Variants of a minibinder against the molybdopterin synthase sulfur carrier subunit

The starting design is a 75-residue minibinder that lays three strands against its target, the molybdopterin synthase sulfur carrier subunit from Pseudomonadota. All structures and outcomes here are computed, so they are plausible predictions that no measurement has checked.

Target sequence: MITLLYFARLREALGTGQEQLAQPASVNTLGALRAHLAQRGGAWAKEMAEGRNLRAAVNQTVATADTPVSDGDEVAFFPPVTGG

Starting design: MKRYKVKVLGEDLFERDGKPFAFFAFEMTSDDGEVIEVMRIMPVDSVAPKYYDKYKREALRAVLREFGIKHVELQ

Predicted complex (target, then binder):
């Protein structure tokens, strides 16, 4: 299982702050994971779309689309801080 | 001695199972171009937004201690 965490306006838009995901066989990177979540449609498609400015971390380290994800990992998604 | 500039990448105050937490993500860039990007979740006393600065300083201090960083400038 991968633990998914969602923060700030993303948490509010998705209606949840966390979930457990059985890792799909085709999902081995953060980028693939984000694309997988976007395929859910609705708020996920809107918020996870490739053009949305969204940051992620894997196991407490900020990550990129190429970062590997594995069973037991904790993956956080969060929007950038909007300054003043 | 290295100096780091710190940028806040993300922040949230949220509740989980009725307990308050803070989330922060930091980018710390040294004078020689080393980049450290981390996120941390910590238990806090309240989710009231007026405590963001207090919790941010507490989280940053803990991260700096973890990485052995002594000289920072918050961006």
């Amino acid at each position: 299982m991968i633990t998914l965490l969602y923060f700030a306006r993303l948490r509010e838009a998705l209606g949840t702050g966390q979930e457990q995901l059985a890792q799909p066989a085709s999902v081995n990177t953060l980028g693939a994971l984000r694309a997988h979540l976007a395929q859910r449609g609705g708020a996920w498609a809107k918020e996870m779309a490739e053009g949305r400015n969204l940051r992620a971390a894997v196991n407490q380290t900020v990550a990129t689309a190429d970062t590997p994800v594995s069973d037991g990992d904790e993956v956080a998604f969060f929007p950038p801080v909007t300054g003043g | 001695m290295k100096r780091y500039k710190v940028k806040v990448l993300g922040e949230d105050l949220f509740e989980r199972d009725g307990k308050p937490f803070a989330f922060f993500a930091f980018e710390m860039t040294s004078d020689d171009g080393e980049v450290i990007e981390v996120m941390r979740i910590m238990p806090v006393d309240s989710v009231a937004p007026k405590y963001y600065d207090k919790y941010k300083r507490e989280a940053l201090r803990a991260v700096l201690r973890e990485f052995g960083i002594k000289h920072v400038e918050l961006q």

On the binder's first strand, V8 and L9 meet target V81, with L9 making a backbone hydrogen bond to it and also leaning on target R55. Binder D12 hydrogen-bonds to the backbone of target A8 and forms a salt bridge with target R11. Binder F14 rests against target F7 and R11, and binder R16 hydrogen-bonds to target Q18. On the second strand, F23 covers target F7 and F78, and A25 also meets F78. On the third, E37 and M39 pair backbone to backbone with target V62 and Q60, R40 bonds to the backbone of that same Q60, and M39 and I41 reach target F7.

1. L13E scores below the starting design. Binder L13, on the first strand, only grazes target R11, while the glutamate variant gains a backbone-mediated hydrogen bond to it. Glutamate's weaker preference for strands may outweigh that bond.

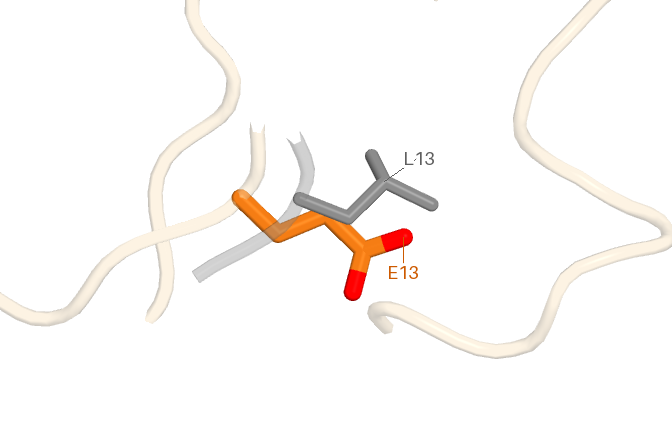
Close-up of L13E, with the old side chain gray and the new one orange; target residues, blue in close-ups, are too distant to appear here. Throughout, dashed lines are the polar contacts of just the one model drawn; the discussion ignores those that don't recur across predictions.

2. V6A is a better predicted binder and becomes the best design so far. Neither valine nor alanine at this first-strand position keeps in contact with the target, so the contacts do not explain the gain.

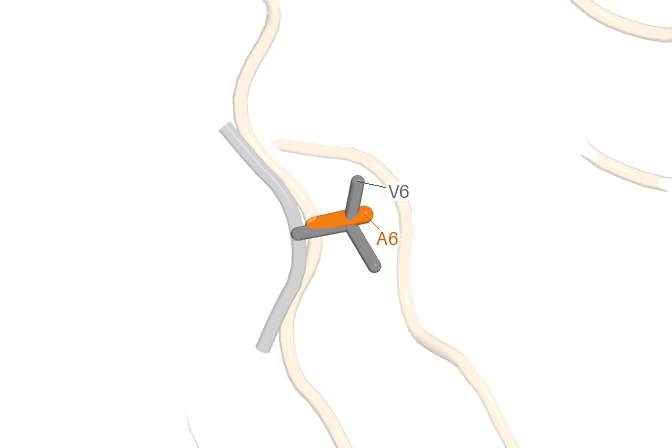
Close-up of V6A, with no target residue near enough to draw.

3. F14N, F23L and V38E together are strongly disfavored by the calculation. Binder N14 hydrogen-bonds to target R11 but gives up target F7, and L23 keeps target F7 but loses F78. On the third strand, E38 gains a hydrogen bond to target T61. Binder D12 loses its salt bridge and R16 its hydrogen bond. Stripping two rings from the target's aromatic patch is a plausible cost, though the mutations cannot be judged separately.

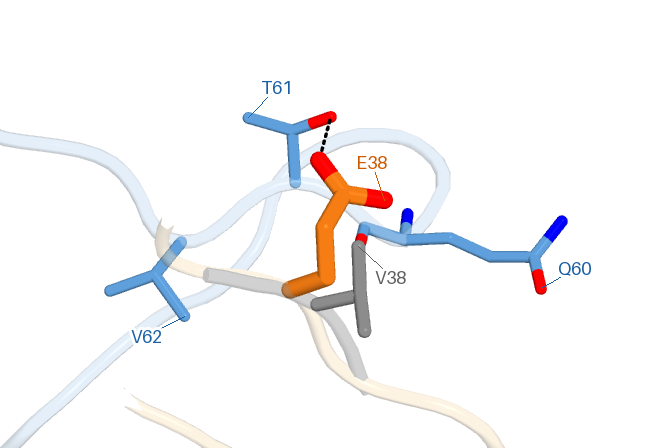
V38E beside target Q60, T61 and V62.

4. L13Y reduces predicted binding. Tyrosine, like leucine, only brushes target R11. Elsewhere binder E37 gains a salt bridge with target R55, but binder E11, F14 and M39 lose their packing against target V81, R11 and F7, respectively. The larger ring may unsettle the fit indirectly.

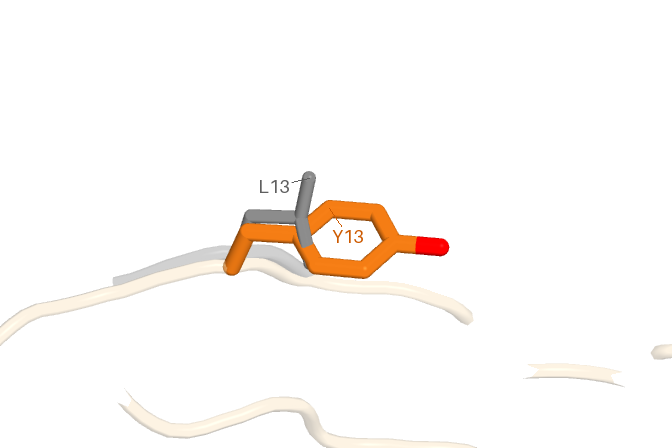
Close-up of L13Y, with no target residue in drawing range.

5. D12S, E37L and V38M give a much poorer predicted binder. Serine keeps the hydrogen bond to target A8 but has no charge to pair with target R11. Binder L37 still touches target V62 without the backbone bond, and M38 stays as peripheral as valine. Either lost polar link could contribute.

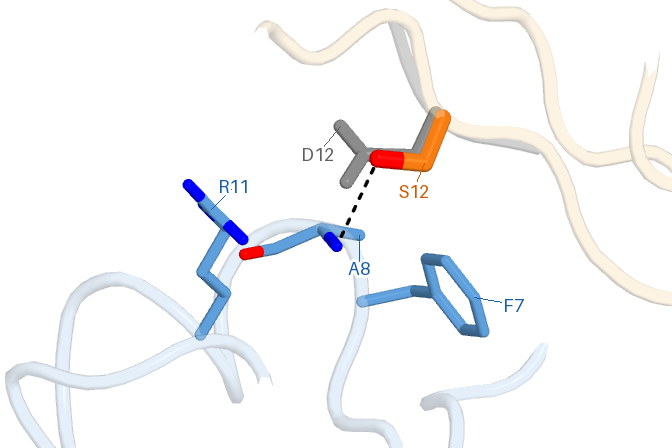
D12S with target F7, A8 and R11.

6. E37A is predicted to bind far more tightly, and it joins V6A in the best design so far. Alanine retains both the backbone hydrogen bond and the packing with target V62, while binder M39 loses contact with target F7. No new contact at position 37 accounts for the gain. One inference is that a small, uncharged side chain fits beside the target's valine without the cost of partly burying a carboxylate.

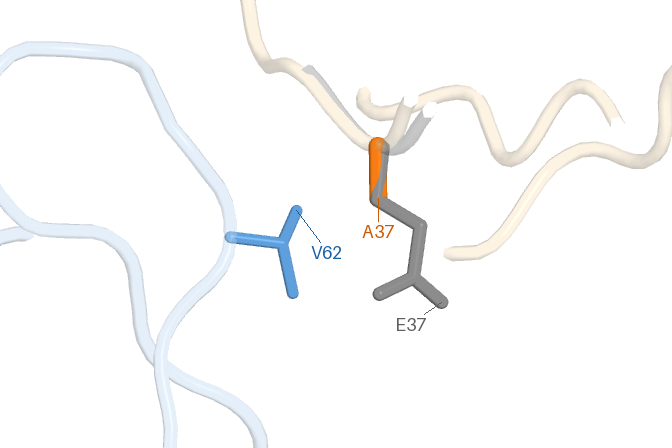
E37A next to target V62.

7. L9I, L13P and A37L score far below the best design so far. Binder I9 keeps the backbone bond to target V81 but loses leucine's contacts with target R55 and V62. Proline at 13 stays marginal to the interface, yet it removes a backbone NH and may distort the strand, where neighboring F14 loses target R11. Binder L37 keeps alanine's contacts. The blame cannot be assigned to one mutation.

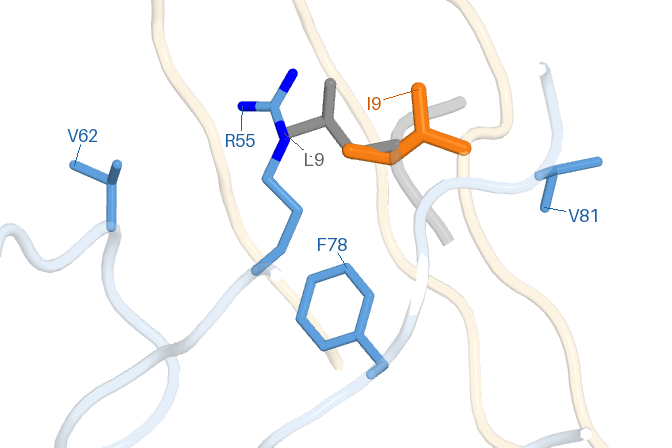
L9I among target R55, V62, F78 and V81.

8. G10V, A37S and R40T are heavily disfavored by the calculation. Beforehand, binder G10 lies lightly against target F78, P79 and V81, A37 pairs with target V62, and R40 bonds to target Q60. The variant cannot be placed reliably on the target, so its contacts are unknown. Crowding by valine in the glycine's place is one possibility.

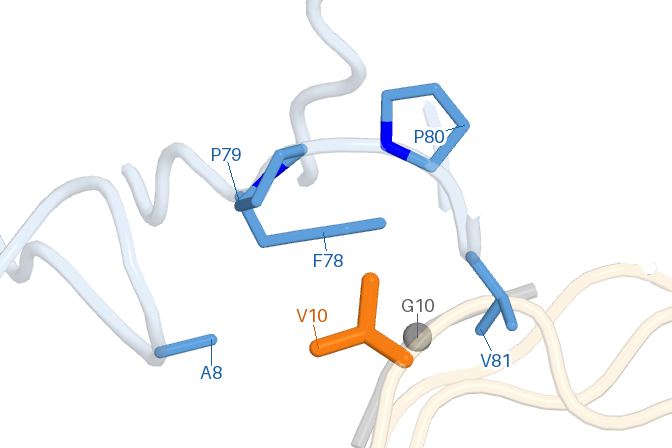
G10V with target A8, F78, P79, P80 and V81.

9. A37W is predicted to bind far more weakly. Tryptophan still touches target V62, but the backbone hydrogen bond is gone. The bulky ring probably holds the two backbones apart, which fits the preference for alanine over glutamate here.

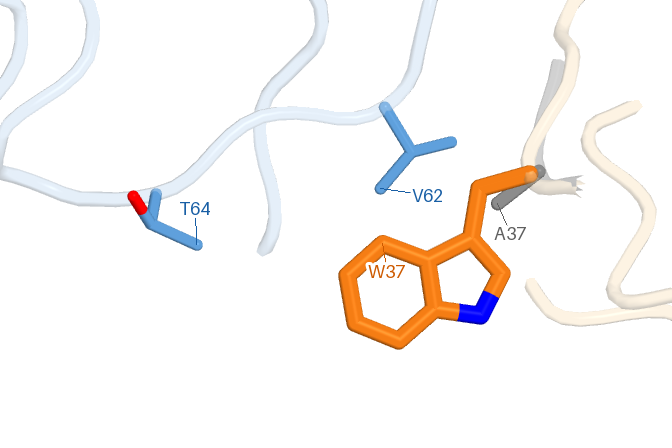
A37W near target V62 and T64.

10. V38H is a poorer predicted binder. Valine only skims target Q60, T61 and V62, whereas histidine lies against Q60 and hydrogen-bonds to its backbone. Binder M39 also reaches target A76, but binder R40 loses its own bond to the Q60 backbone. Histidine seems to displace an existing interaction, and the exchange may be a poor one.

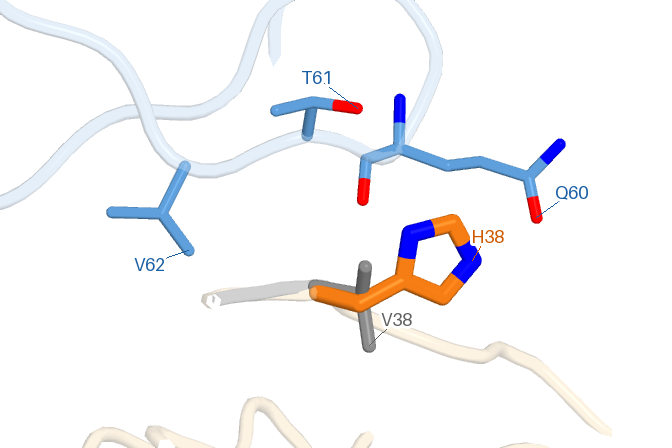
V38H alongside target Q60, T61 and V62.

11. With D12P, R16I and M39G, predicted binding is greatly reduced. No dependable bound arrangement emerges, so only the old contacts offer clues. Proline cannot supply the charge that pairs with target R11, isoleucine's side chain cannot hydrogen-bond to target Q18, and glycine has nothing to set against target A57 and Q60. Any of these could matter.

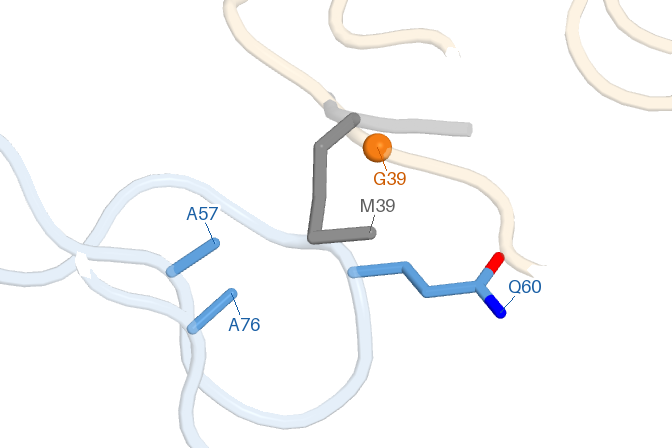
M39G with target A57, Q60 and A76.

12. D12W scores far below the best design so far. Tryptophan spreads over target F7, A8, F78 and P79, but forfeits aspartate's hydrogen bond to A8 and salt bridge with R11. Binder L9, E11 and F14 also lose contacts. This site appears to need a compact polar partner more than broad hydrophobic cover.

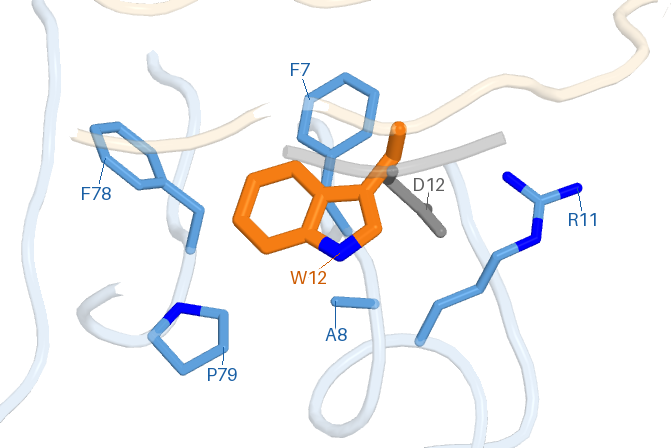
D12W amid target F7, A8, R11, F78 and P79.

13. G10D, F14L and V38L make a far poorer predicted binder. Binder D10 now presses against target F78, putting a charge beside a nonpolar ring. Binder L14 holds target F7 but loses R11, and L38 remains at the fringe. Binder L9 and E11 lose their packing with target V62 and V81. The first-strand changes look the likelier causes, though neither is tested alone.

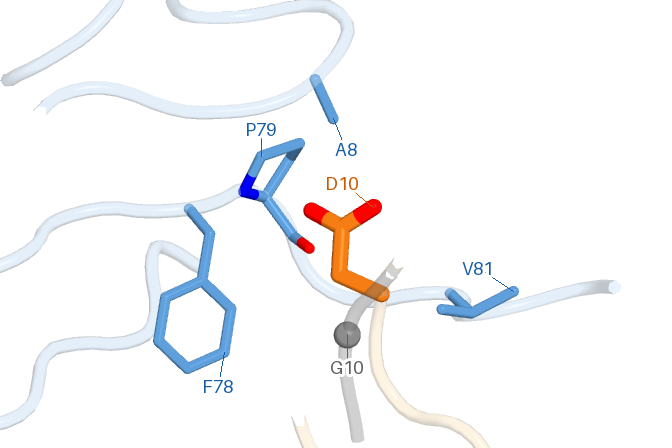
G10D beside target A8, F78, P79 and V81.

14. A25W sharply reduces predicted binding. Alanine on the second strand touches only target F78, while tryptophan also reaches R55, A57 and V62. Meanwhile binder L9, E11 and F14 lose their hold on target V62, V81 and R11, respectively. The ring may act as a wedge, gaining local contacts while shifting the first strand.

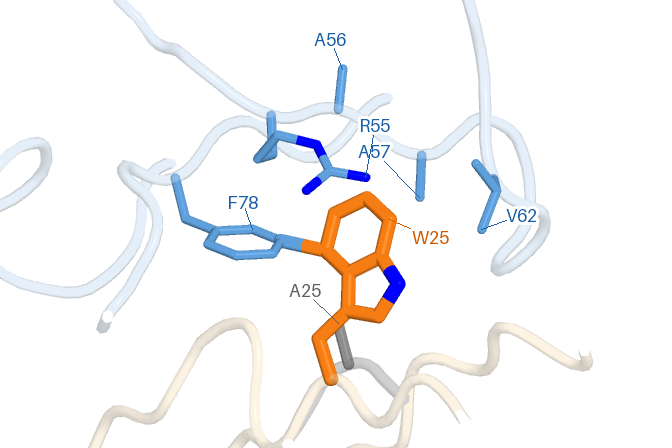
A25W with target R55, A56, A57, V62 and F78.

15. F23M leaves predicted binding essentially unchanged, and phenylalanine is retained. Methionine contacts both target F7 and F78, as the ring does, although binder F14 loses target R11. A hydrophobic side chain long enough to span both target rings seems sufficient, aromatic or not.

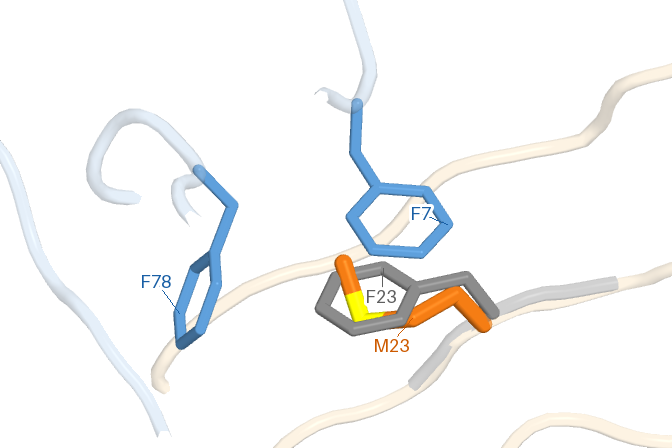
F23M against target F7 and F78.

16. E15V, Y52R and L64A are favored by the calculation, and all three enter the best design so far. Binder position 15 is on the first strand, and 52 and 64 are on the helix. None has a lasting target contact before or after, so the contacts leave the gain unexplained. Valine's preference for strands or arginine's suitability for a helix might help the binder's fold, but no single mutation can be credited.

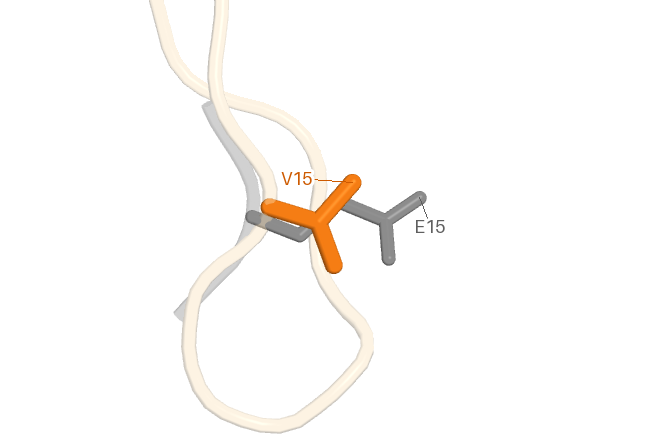
Close-up of E15V, with no target residue close enough to show.

17. L9W is predicted to bind more weakly. Tryptophan preserves leucine's contacts with target R55, V62 and V81 and adds a backbone-mediated hydrogen bond with R55. Further along the strand, binder R16 loses its packing against target Q18. The ring may shift the strand, but the local contacts do not explain the decline.

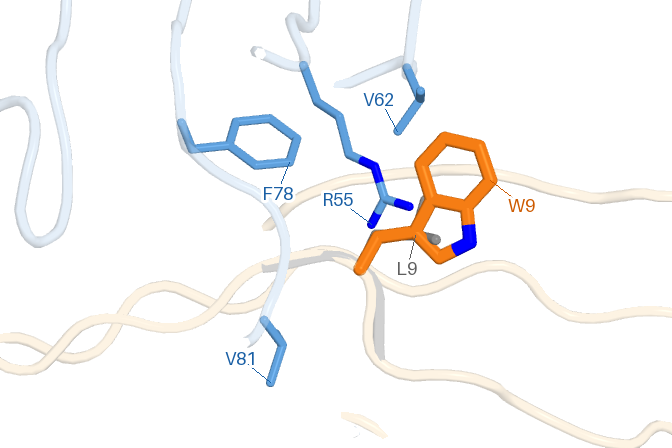
L9W among target R55, V62, F78 and V81.

18. G10N, D12N and R40K score far below the best design so far. The binder's position on the target becomes too uncertain to read new contacts. N10 adds bulk near target F78, P79 and V81, N12 lacks the charge that pairs with target R11, and K40 replaces the arginine that bonds to target Q60. These modest chemical changes may add up, but their shares are unknown.

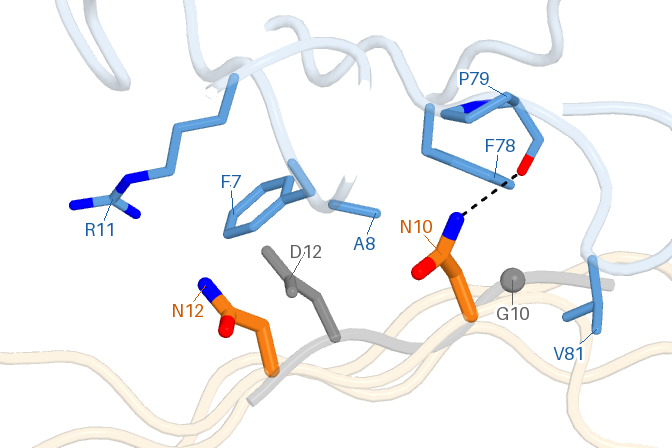
D12N and G10N with target F7, A8, R11, F78, P79 and V81.

The best design overall carries V6A, E15V, E37A, Y52R and L64A. It is a far better predicted binder than the start, and its interface is modelled with confidence.

Final design: MKRYKAKVLGEDLFVRDGKPFAFFAFEMTSDDGEVIAVMRIMPVDSVAPKYRDKYKREALRAVAREFGIKHVELQ

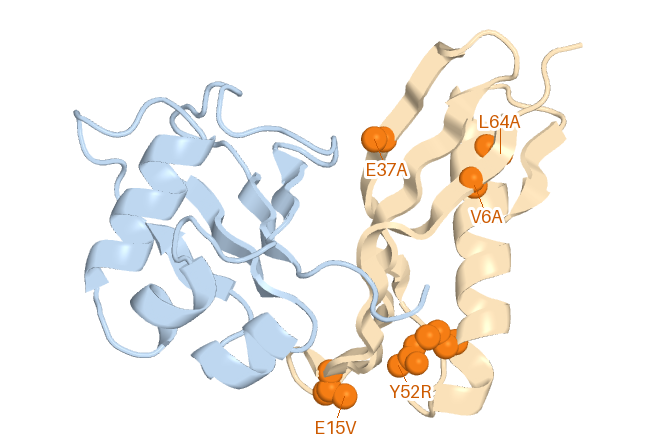
The whole final complex, with the target pale blue, the binder pale orange and the side chains that differ from the start as orange spheres.

The predictions favor a binder that covers target F7 and F78 with hydrophobic side chains and secures that patch with hydrogen bonds. Binder F14, F23, A25 and I41 supply the cover, with methionine acceptable at 23 and alanine much preferred to tryptophan at 25. Binder L9, A37 and M39 make backbone bonds to target V81, V62 and Q60, and the small, uncharged alanine at 37 gives the clearest single gain. Aspartate is favored at 12, where it engages both target A8 and R11. Binder R16 and R40 bond to target Q18 and Q60, and G10 leaves room beside target F78, although these three, like F14 and M39, are changed only in combinations.

The predictions disfavor tryptophan at binder positions 9, 12, 25 and 37, glutamate or tyrosine at 13, and histidine at 38. Added contacts often come at the expense of existing ones, while mutations away from the interface can still improve predicted binding.